# Fitting a helical minibinder to a strand-rich surface

A surface of β-strands poses an awkward chemical problem when it mixes threonines, glycines and acidic residues with scattered hydrophobic side chains. A binder must cover the nonpolar patches without stranding the polar groups among them. The target here, a DUF3237 domain-containing protein from Pseudomonadota, presents such a site to a 77-residue minibinder.

Target sequence: MTAVPPPARLDHRFLGTLAIEVERPMPAGVTPVGNRRFDMLRGGTFTGPRLSGIILPGGNDSLTQRADGAWHPDVRVLLETHDGARVLIYYRGIRTASQEVSDRLLAGEQVPWTDYYLRNAPWFETGDPRYAWLNGIMTVGVGRREGMMVIYEIFEIL

Starting binder: SDEQQALAEGLAQAMIDEIRFLKELLREAQDNLDEGSEEDKEKIARLKRHIAVETKIHLMFARNNGISEAEVLEAAR

Modelled complex:
């Protein structure tokens, strides 16, 4: 065998738009893991052709800021579909931005989307047979802030 | 910039399409309503709530980006 096989292609399909309102950021200070913050989340929506519903209140983002200034979101929220299924959405991600941009985002100011990089990798989990296909997929999201809203376009990796 | 404005206008159209999609789901749920079914009624209530939240988000987006609110309001009507 003398040939190296080509790499796999990354195919994808739009799954939906996740929109979550940050209600209250709550700094917890510098810990041995990093600069910790908890963002209390008011809820929101998930809107997609195969999955739609309301993001229920009570979720949170337990963020860590690294020594180089980058932030890692760490989010758990519960989606309730229109037909009554409960779907856990949880994700980690990364946000890189200057300190100035980070301060403006925290304050709820509008910042051009080219001034920061925000991505996540959501996992979906449910016991509802109508949505069991969610348990077997991997996704990635492209994120932005609109005031206190965090918005991700979520793509299924095929 | 012109590039940012073009991206914002494209996203605004996608958001309007989302509202129209939800309106179609609501219409279908209303057309299929079994008046004795609490599950059907709850589905309609959830869809109405979803449309209301999406409309608020999209109006905020339009305002923040200098895009007309009229088309969002029409889609949500």
């Amino acid at each position: 065998m003398t040939a190296v096989p080509p790499p796999a292609r990354l195919d994808h399909r739009f799954l939906g738009t996740l929109a979550i309102e940050v209600e209250r950021p709550m700094p917890a200070g510098v810990t041995p893991v990093g600069n910790r913050r908890f963002d209390m989340l008011r809820g929101g929506t998930f809107t997609g052709p195969r999955l739609s519903g309301i993001i229920l209140p009570g979720g949170n983002d337990s963020l860590t800021q690294r020594a180089d200034g980058a932030w890692h979101p760490d989010v758990r929220v519960l989606l309730e579909t229109h037909d009554g299924a409960r779907v856990l959405i949880y994700y980690r991600g990364i946000r890189t931005a200057s300190q100035e941009v980070s301060d403006r985002l925290l304050a709820g100011e509008q910042v051009p989307w080219t001034d920061y990089y925000l991505r996540n990798a959501p996992w979906f989990e449910t016991g509802d047979p109508r949505y069991a296909w969610l348990n077997g997929i991997m996704t990635v999201g492209v994120g932005r802030r609109e005031g206190m809203m965090v918005i991700y376009e979520i793509f299924e990796i095929l | 910039s012109d590039e940012q404005q073009a991206l914002a206008e494209g996203l605004a159209q996608a958001m309007i399409d989302e509202i129209r999609f939800l309106k179609e789901l609501l219409r279908e749920a209303q057309d299929n309503l079994d008046e004795g079914s609490e599950e059907d009624k709850e589905k309609i209530a959830r869809l109405k709530r979803h449309i209301a939240v999406e409309t608020k988000i999209h109006l905020m987006f339009a305002r923040n980006n200098g895009i007309s609110e009229a088309e969002v309001l029409e889609a949500a009507r």

All structures and binding outcomes here are computed, not measured in a laboratory. Each trial modifies the incumbent, the best design so far. Target residues are marked as such, and all others belong to the binder.

## Helix 1 and the histidine loop

Trial 1. Does predicted binding rise after A8V, E18Y and R46K?

Result: No, it falls sharply. In the starting design, A8 in helix 1 rests on target W113, and E18 hydrogen-bonds to target T17. R46 in helix 2 forms a salt bridge with target E80 and a hydrogen bond to the backbone of target H82, a loop residue. Lysine keeps the charge but lacks arginine's forked set of donors. The variant cannot be placed reliably, and no single substitution can be blamed. The starting design stays.

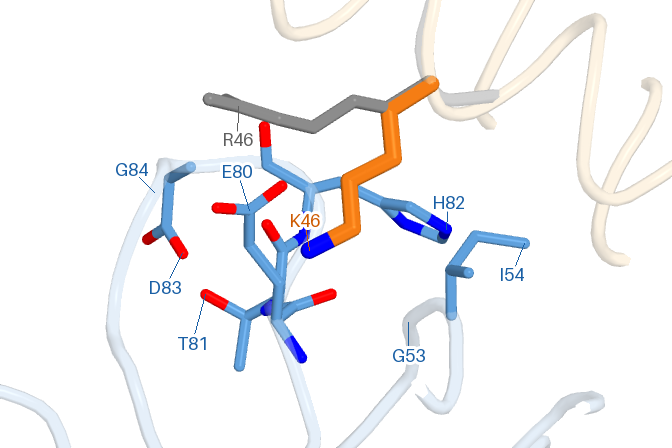
R46K near target E80 and H82, with the variant laid onto the earlier pose (old side chain gray, new one orange, target residues blue). These views use one predicted model apiece and draw its polar contacts as dashes; a bond that most other predictions lack is treated as absent in the text.

Trial 2. Where does L11R land relative to the incumbent?

Result: Far below it in predicted binding. L11 in helix 1 lies against target W113 and R144. Arginine finds a salt bridge with target E153 but brings positive charge close to target R144. The binder shifts, losing the L7 contact with target W113 and hydrogen bonds to target T114 and T17. Repulsion and lost packing probably outweigh the new bridge.

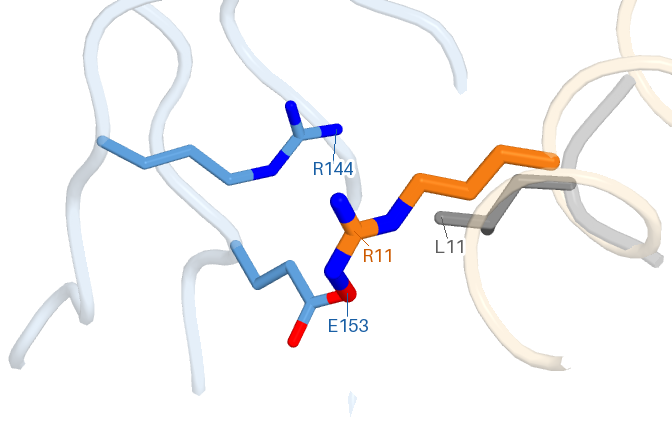
L11R beside target R144 and E153, with the old binder laid onto the new pose.

Trial 3. True or false: E18D is predicted to bind less tightly than the incumbent.

Result: False; predicted binding is roughly equal. The shorter acid still touches target T47 but gives up the hydrogen bond to target T17, while K56 gains a salt bridge with target E21. The lost bond seems dispensable or compensated. A tie leaves the incumbent in place.

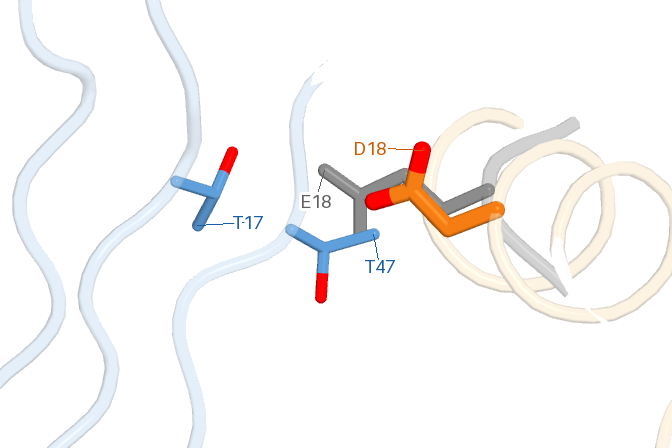
E18D with target T17 and T47.

Trial 4. How does H50L alter the interaction with the target?

Result: The predicted interaction is greatly diminished. H50 in helix 2 sits across target T45, T47, S52, G53, I54 and H82, hydrogen-bonding to target T47 and H82. Leucine offers neither a flat ring nor polar side-chain atoms, which may explain why no dependable binding mode emerges.

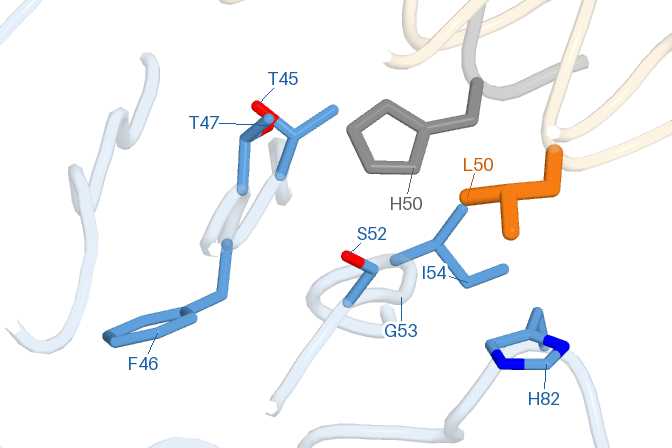
H50L among target T45, T47, S52, I54 and H82.

Trial 5. Is Q4N expected to be a poorer binder than the incumbent?

Result: No, an equivalent one in the prediction. Q4, near the start of helix 1, hydrogen-bonds to target T114. Asparagine is one methylene shorter and only grazes target W113 and T114, so that bond appears to contribute little.

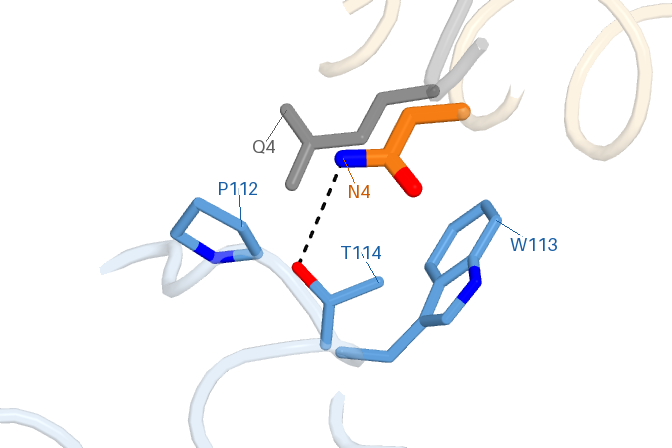
Q4N near target P112, W113 and T114.

## Helix 2 along the strands

Trial 6. How should F61R rank against the incumbent?

Result: Far below it for predicted binding. F61, late in helix 2, leans on target W113 and E146, whereas the arginine variant has no reliable placement. A long, positive side chain may be unwelcome near target R144, though there are no new contacts to confirm this.

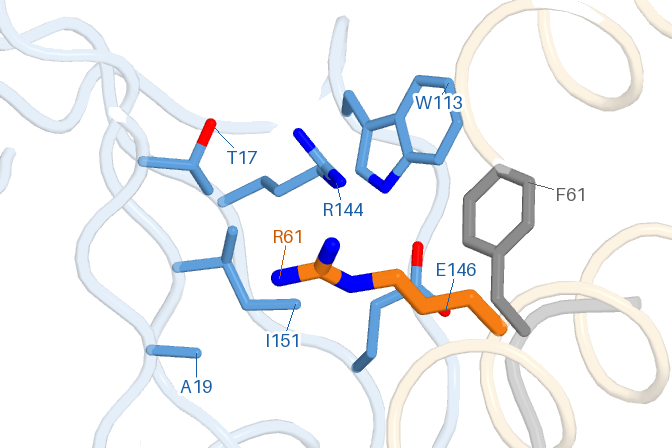
F61R near target W113, R144 and E146, with the variant laid onto the earlier pose.

Trial 7. Does predicted binding rise after L47Q?

Result: No, it drops steeply. L47 in helix 2 presses against target H82, and with glutamine the binder's position becomes uncertain. A polar amide may cover that ring poorly or unsettle the binder's own helices; the contacts cannot distinguish these possibilities.

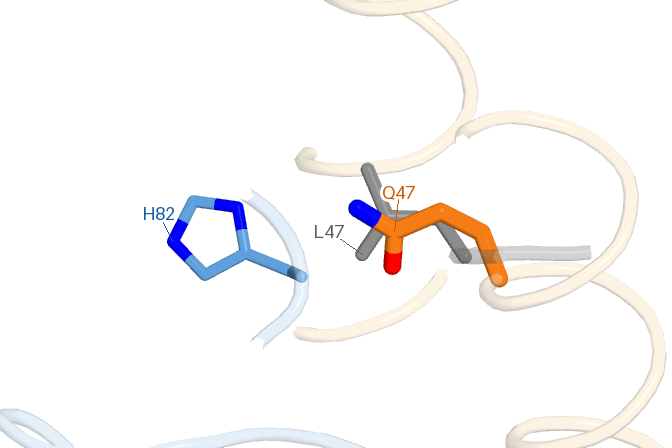
L47Q beside target H82.

Trial 8. Where does the variant with L11F, E18Y and F61Y land relative to the incumbent?

Result: Far below it, by prediction. L11 and F61 both meet target W113 in the incumbent, and E18 meets target T17 and T47. Each substitution adds bulk, so crowding is plausible, but no trustworthy pose shows it. E18Y also appears in trial 1, making it suspect without isolating its effect.

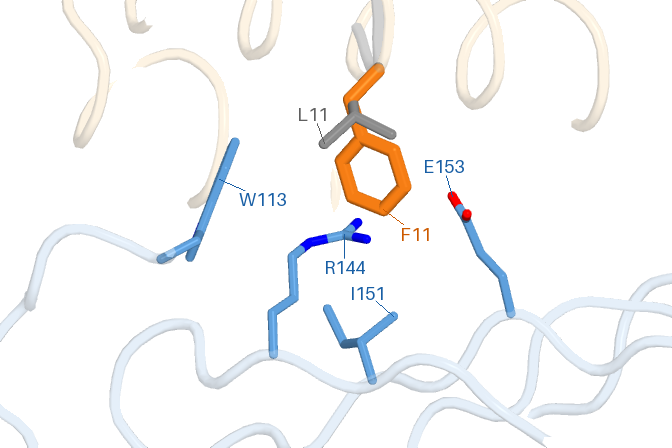
L11F near target W113, R144 and I151, with the variant laid onto the earlier pose.

Trial 9. True or false: I57F is predicted to bind less tightly than the incumbent.

Result: False; it is predicted to bind more tightly. I57 in helix 2 reaches only target M149. Phenylalanine keeps that contact and spreads over target E21, G43, G44 and T45. Glycines leave the strand backbone exposed, which probably suits a broad, flat ring. Elsewhere, V53 meets target I54, K56 pairs with target E21, and Q4 trades its bond to target T114 for contact with target W113. I57F is carried forward.

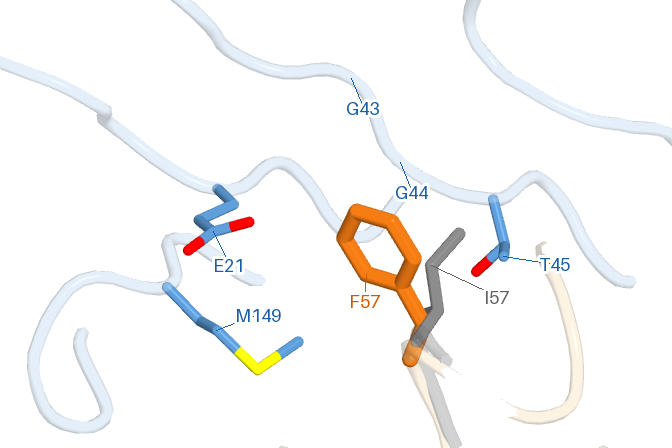
I57F with target E21, G43, G44, T45 and M149, with the old binder laid onto the new pose.

Trial 10. How does E54F alter the interaction with the target?

Result: The predicted interaction is enhanced. E54, one turn from F57, hydrogen-bonds to target T45 and T47 in the starting design, but in the incumbent it merely rests on target T45. Phenylalanine covers target T45, G53 and I54, and R49 also reaches target I54. Replacing an underused charge with nonpolar surface likely helps. E54F joins I57F in the incumbent.

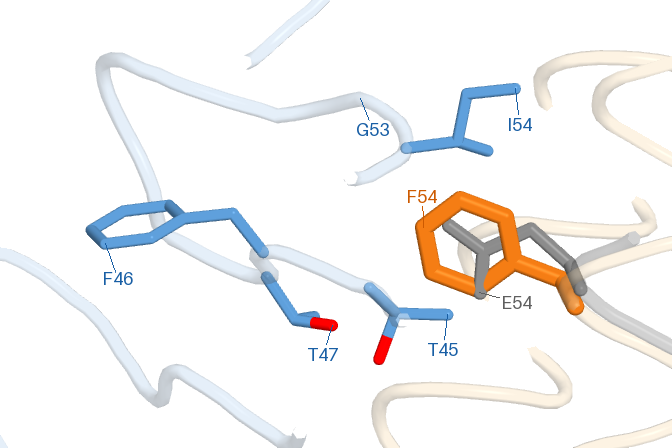
E54F with target T45, G53 and I54.

## The tryptophan edge and the central patch

Trial 11. Is Q4N expected to make a poorer binder of this incumbent?

Result: No, predicted binding is again equivalent. N4 keeps the contact that Q4 makes with target W113 and adds a hydrogen bond to it, while R46 loses its packing against target H82. An exposed hydrogen bond competes with water and may bring little net gain.

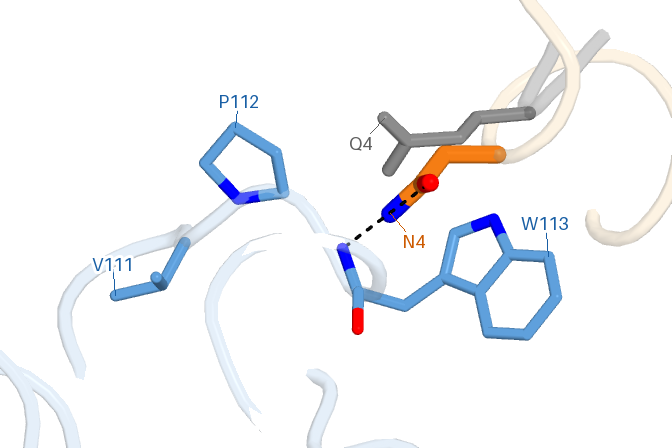
Q4N beside target V111, P112 and W113.

Trial 12. How should Q4H rank against the incumbent?

Result: Level with it in predicted binding. Histidine lies against target W113 as glutamine does, suggesting that this edge position accepts several polar shapes. Q4 stays.

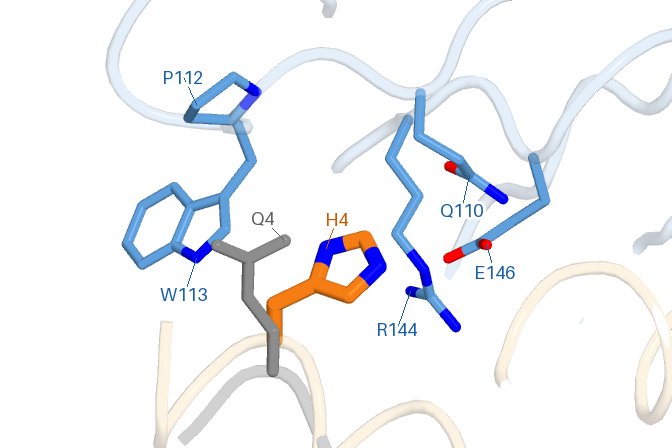
Q4H near target P112, W113 and E146.

Trial 13. Does predicted binding rise after L11F, E18N and H50W?

Result: No, it falls a long way. These positions have changed partners since the start: L11 now touches target T17 and I151, E18 bonds to target S52, and H50 bonds to target E80. In the variant, F11 loses target I151, N18 only brushes target T47, and W50 still covers target G53 and I54 but lacks the bond to target E80. F54 also loses target G53. Extra bulk and lost hydrogen bonds could both contribute.

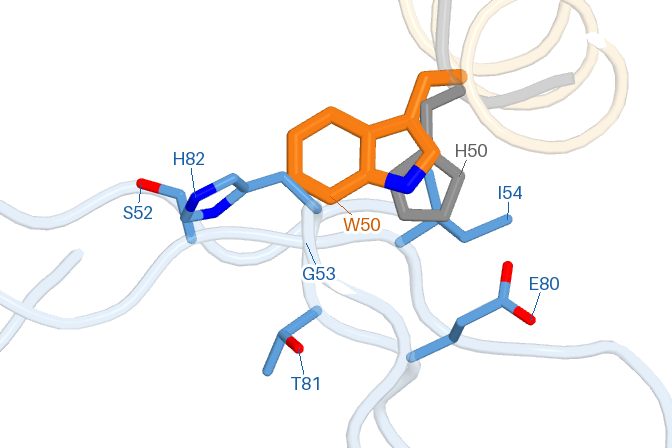
H50W among target G53, I54, E80 and H82.

Trial 14. Where does V53I land relative to the incumbent?

Result: On par in predicted binding. Valine and isoleucine at this helix 2 position both touch target I54. The added carbon finds no new partner, and V53 stays.

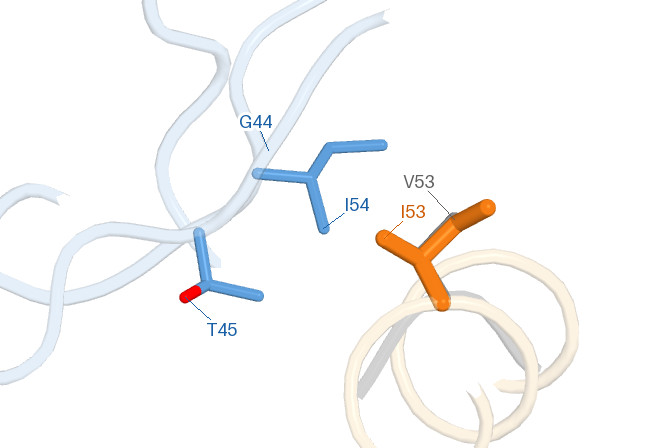
V53I near target G44, T45 and I54.

Trial 15. True or false: the variant with Q4M, R46Q and H50Y is predicted to bind less tightly than the incumbent.

Result: True, and the predicted loss is large. M4 adds contact with target P112, while Y50 preserves the hydrogen bond to target E80 and adds one to the backbone of target T81. However, R46 lies along target E80, H82, D83 and G84 and bonds to the loop's backbone, whereas Q46 scarcely reaches this region. L7 and R49 also lose packing. Releasing the loop is a plausible cause, but R46Q is not tested alone.

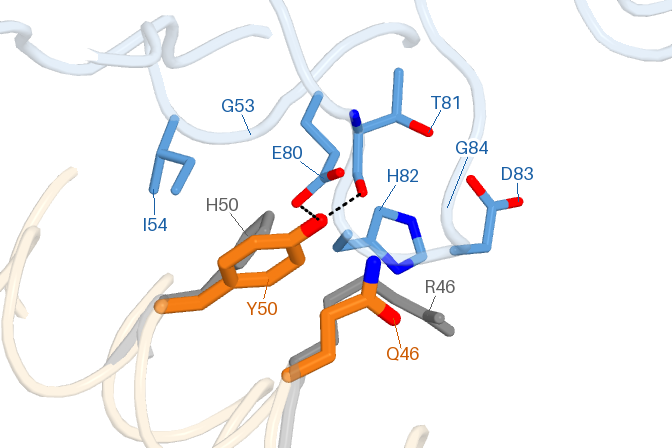
H50Y and R46Q with target E80, T81, H82 and G84.

## The helix ends and the proline loop

Trial 16. How do Q4N, H58L and F61N together alter the interaction?

Result: The predicted interaction is enhanced. Where Q4 simply touches target W113, N4 meets target P112 and hydrogen-bonds to target E146 and the backbone of target W113. Neither H58 nor L58 in helix 2 makes lasting contact with the target. N61 surrenders most of the packing that F61 makes with target E146, M149 and I151, yet S1, L7 and N64 gain contacts with target P112, R144 and E146, respectively.

Q4N alone ties on this same incumbent, so the gain seems to need at least one of its companions. A small, neutral residue at 61 might let this end settle in a way that arginine does not, and L58 might improve the binder's internal packing. All three substitutions are carried forward.

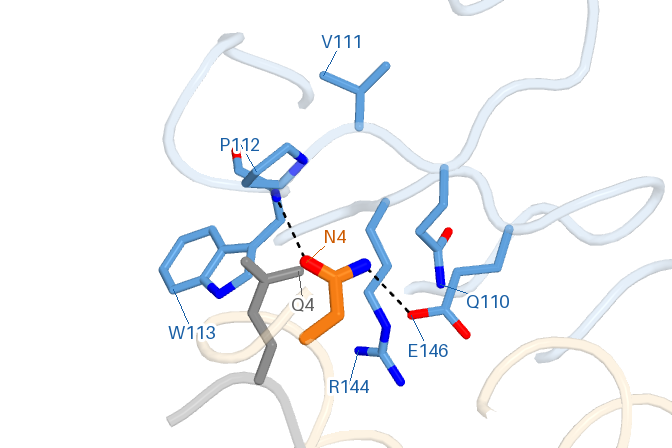
Q4N with target P112, W113, R144 and E146.

Trial 17. Is N65H expected to be a poorer binder than the incumbent?

Result: No, it is modelled as an equivalent one. N65 in helix 2 hydrogen-bonds to target Q110 and E146. Histidine keeps only the latter bond but also lies against target E146, while N4 loses its bond and N64 its packing there. These changes may offset one another, and N65 stays.

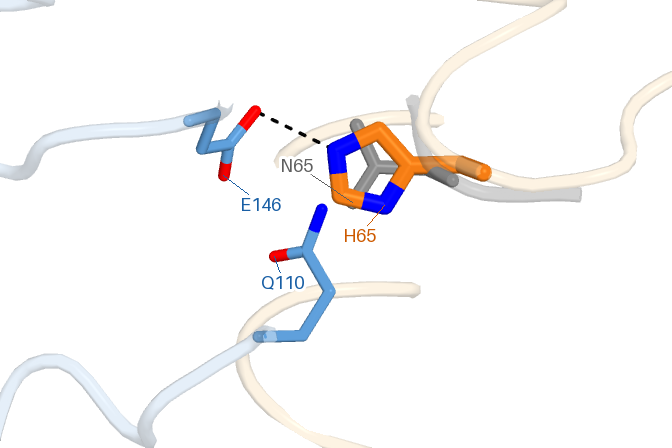
N65H beside target Q110 and E146.

Trial 18. How should E3A rank against the incumbent?

Result: Level with it for predicted binding. E3 in helix 1 only skims target P112, W113 and T114. With alanine, a backbone hydrogen bond forms to target W113, but the acidic side chain seems to matter little either way. E3 stays.

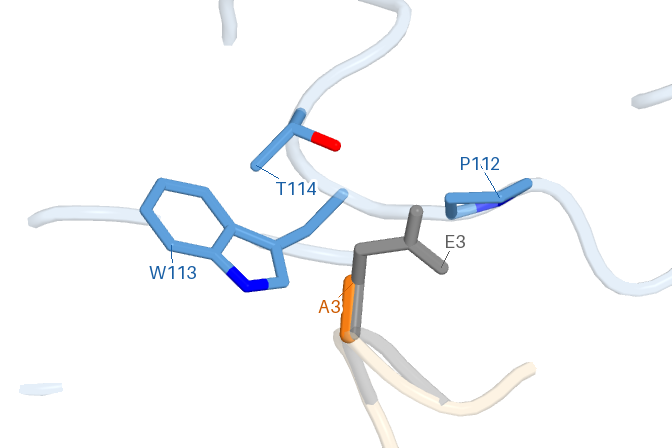
E3A near target P112, W113 and T114.

## The whole interface

The best design comes from trial 16 and carries Q4N, E54F, I57F, H58L and F61N. Its predicted binding is far better than that of the starting design, and its interface is modelled with confidence.

Final binder: SDENQALAEGLAQAMIDEIRFLKELLREAQDNLDEGSEEDKEKIARLKRHIAVFTKFLLMNARNNGISEAEVLEAAR

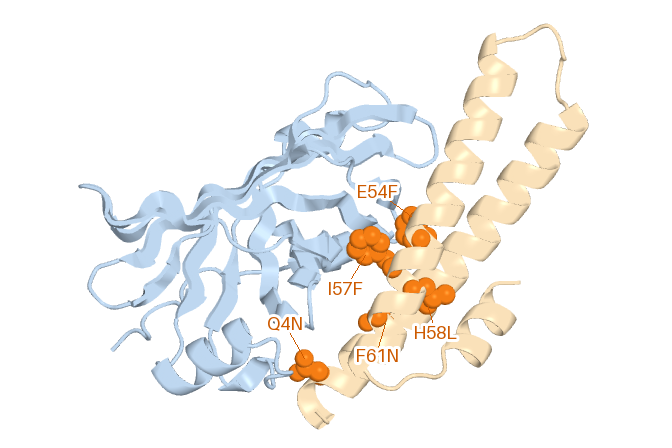
The final complex, with the target pale blue, the binder pale orange and side chains that differ from the start as orange spheres.

The predictions favor flat, nonpolar rings at binder positions 54 and 57, covering the target's strand glycines and neighboring T45, I54 and M149. Beside them, they favor keeping histidine at 50 to bond with target E80, leucine at 47 and, on less direct evidence, arginine at 46 against the loop. Position 11 is best served by leucine among the residues tried.

Near target Q110, W113 and E146, the predictions favor small, neutral amides at 4 and 61 with leucine at 58, supported only as a set. Positions 3, 4, 18, 53 and 65 tolerate the single substitutions tried. The predictions argue against arginine at 11 or 61, a polar amide at 47, a purely aliphatic side chain at 50, and enlarging several of positions 11, 18, 50 and 61 at once.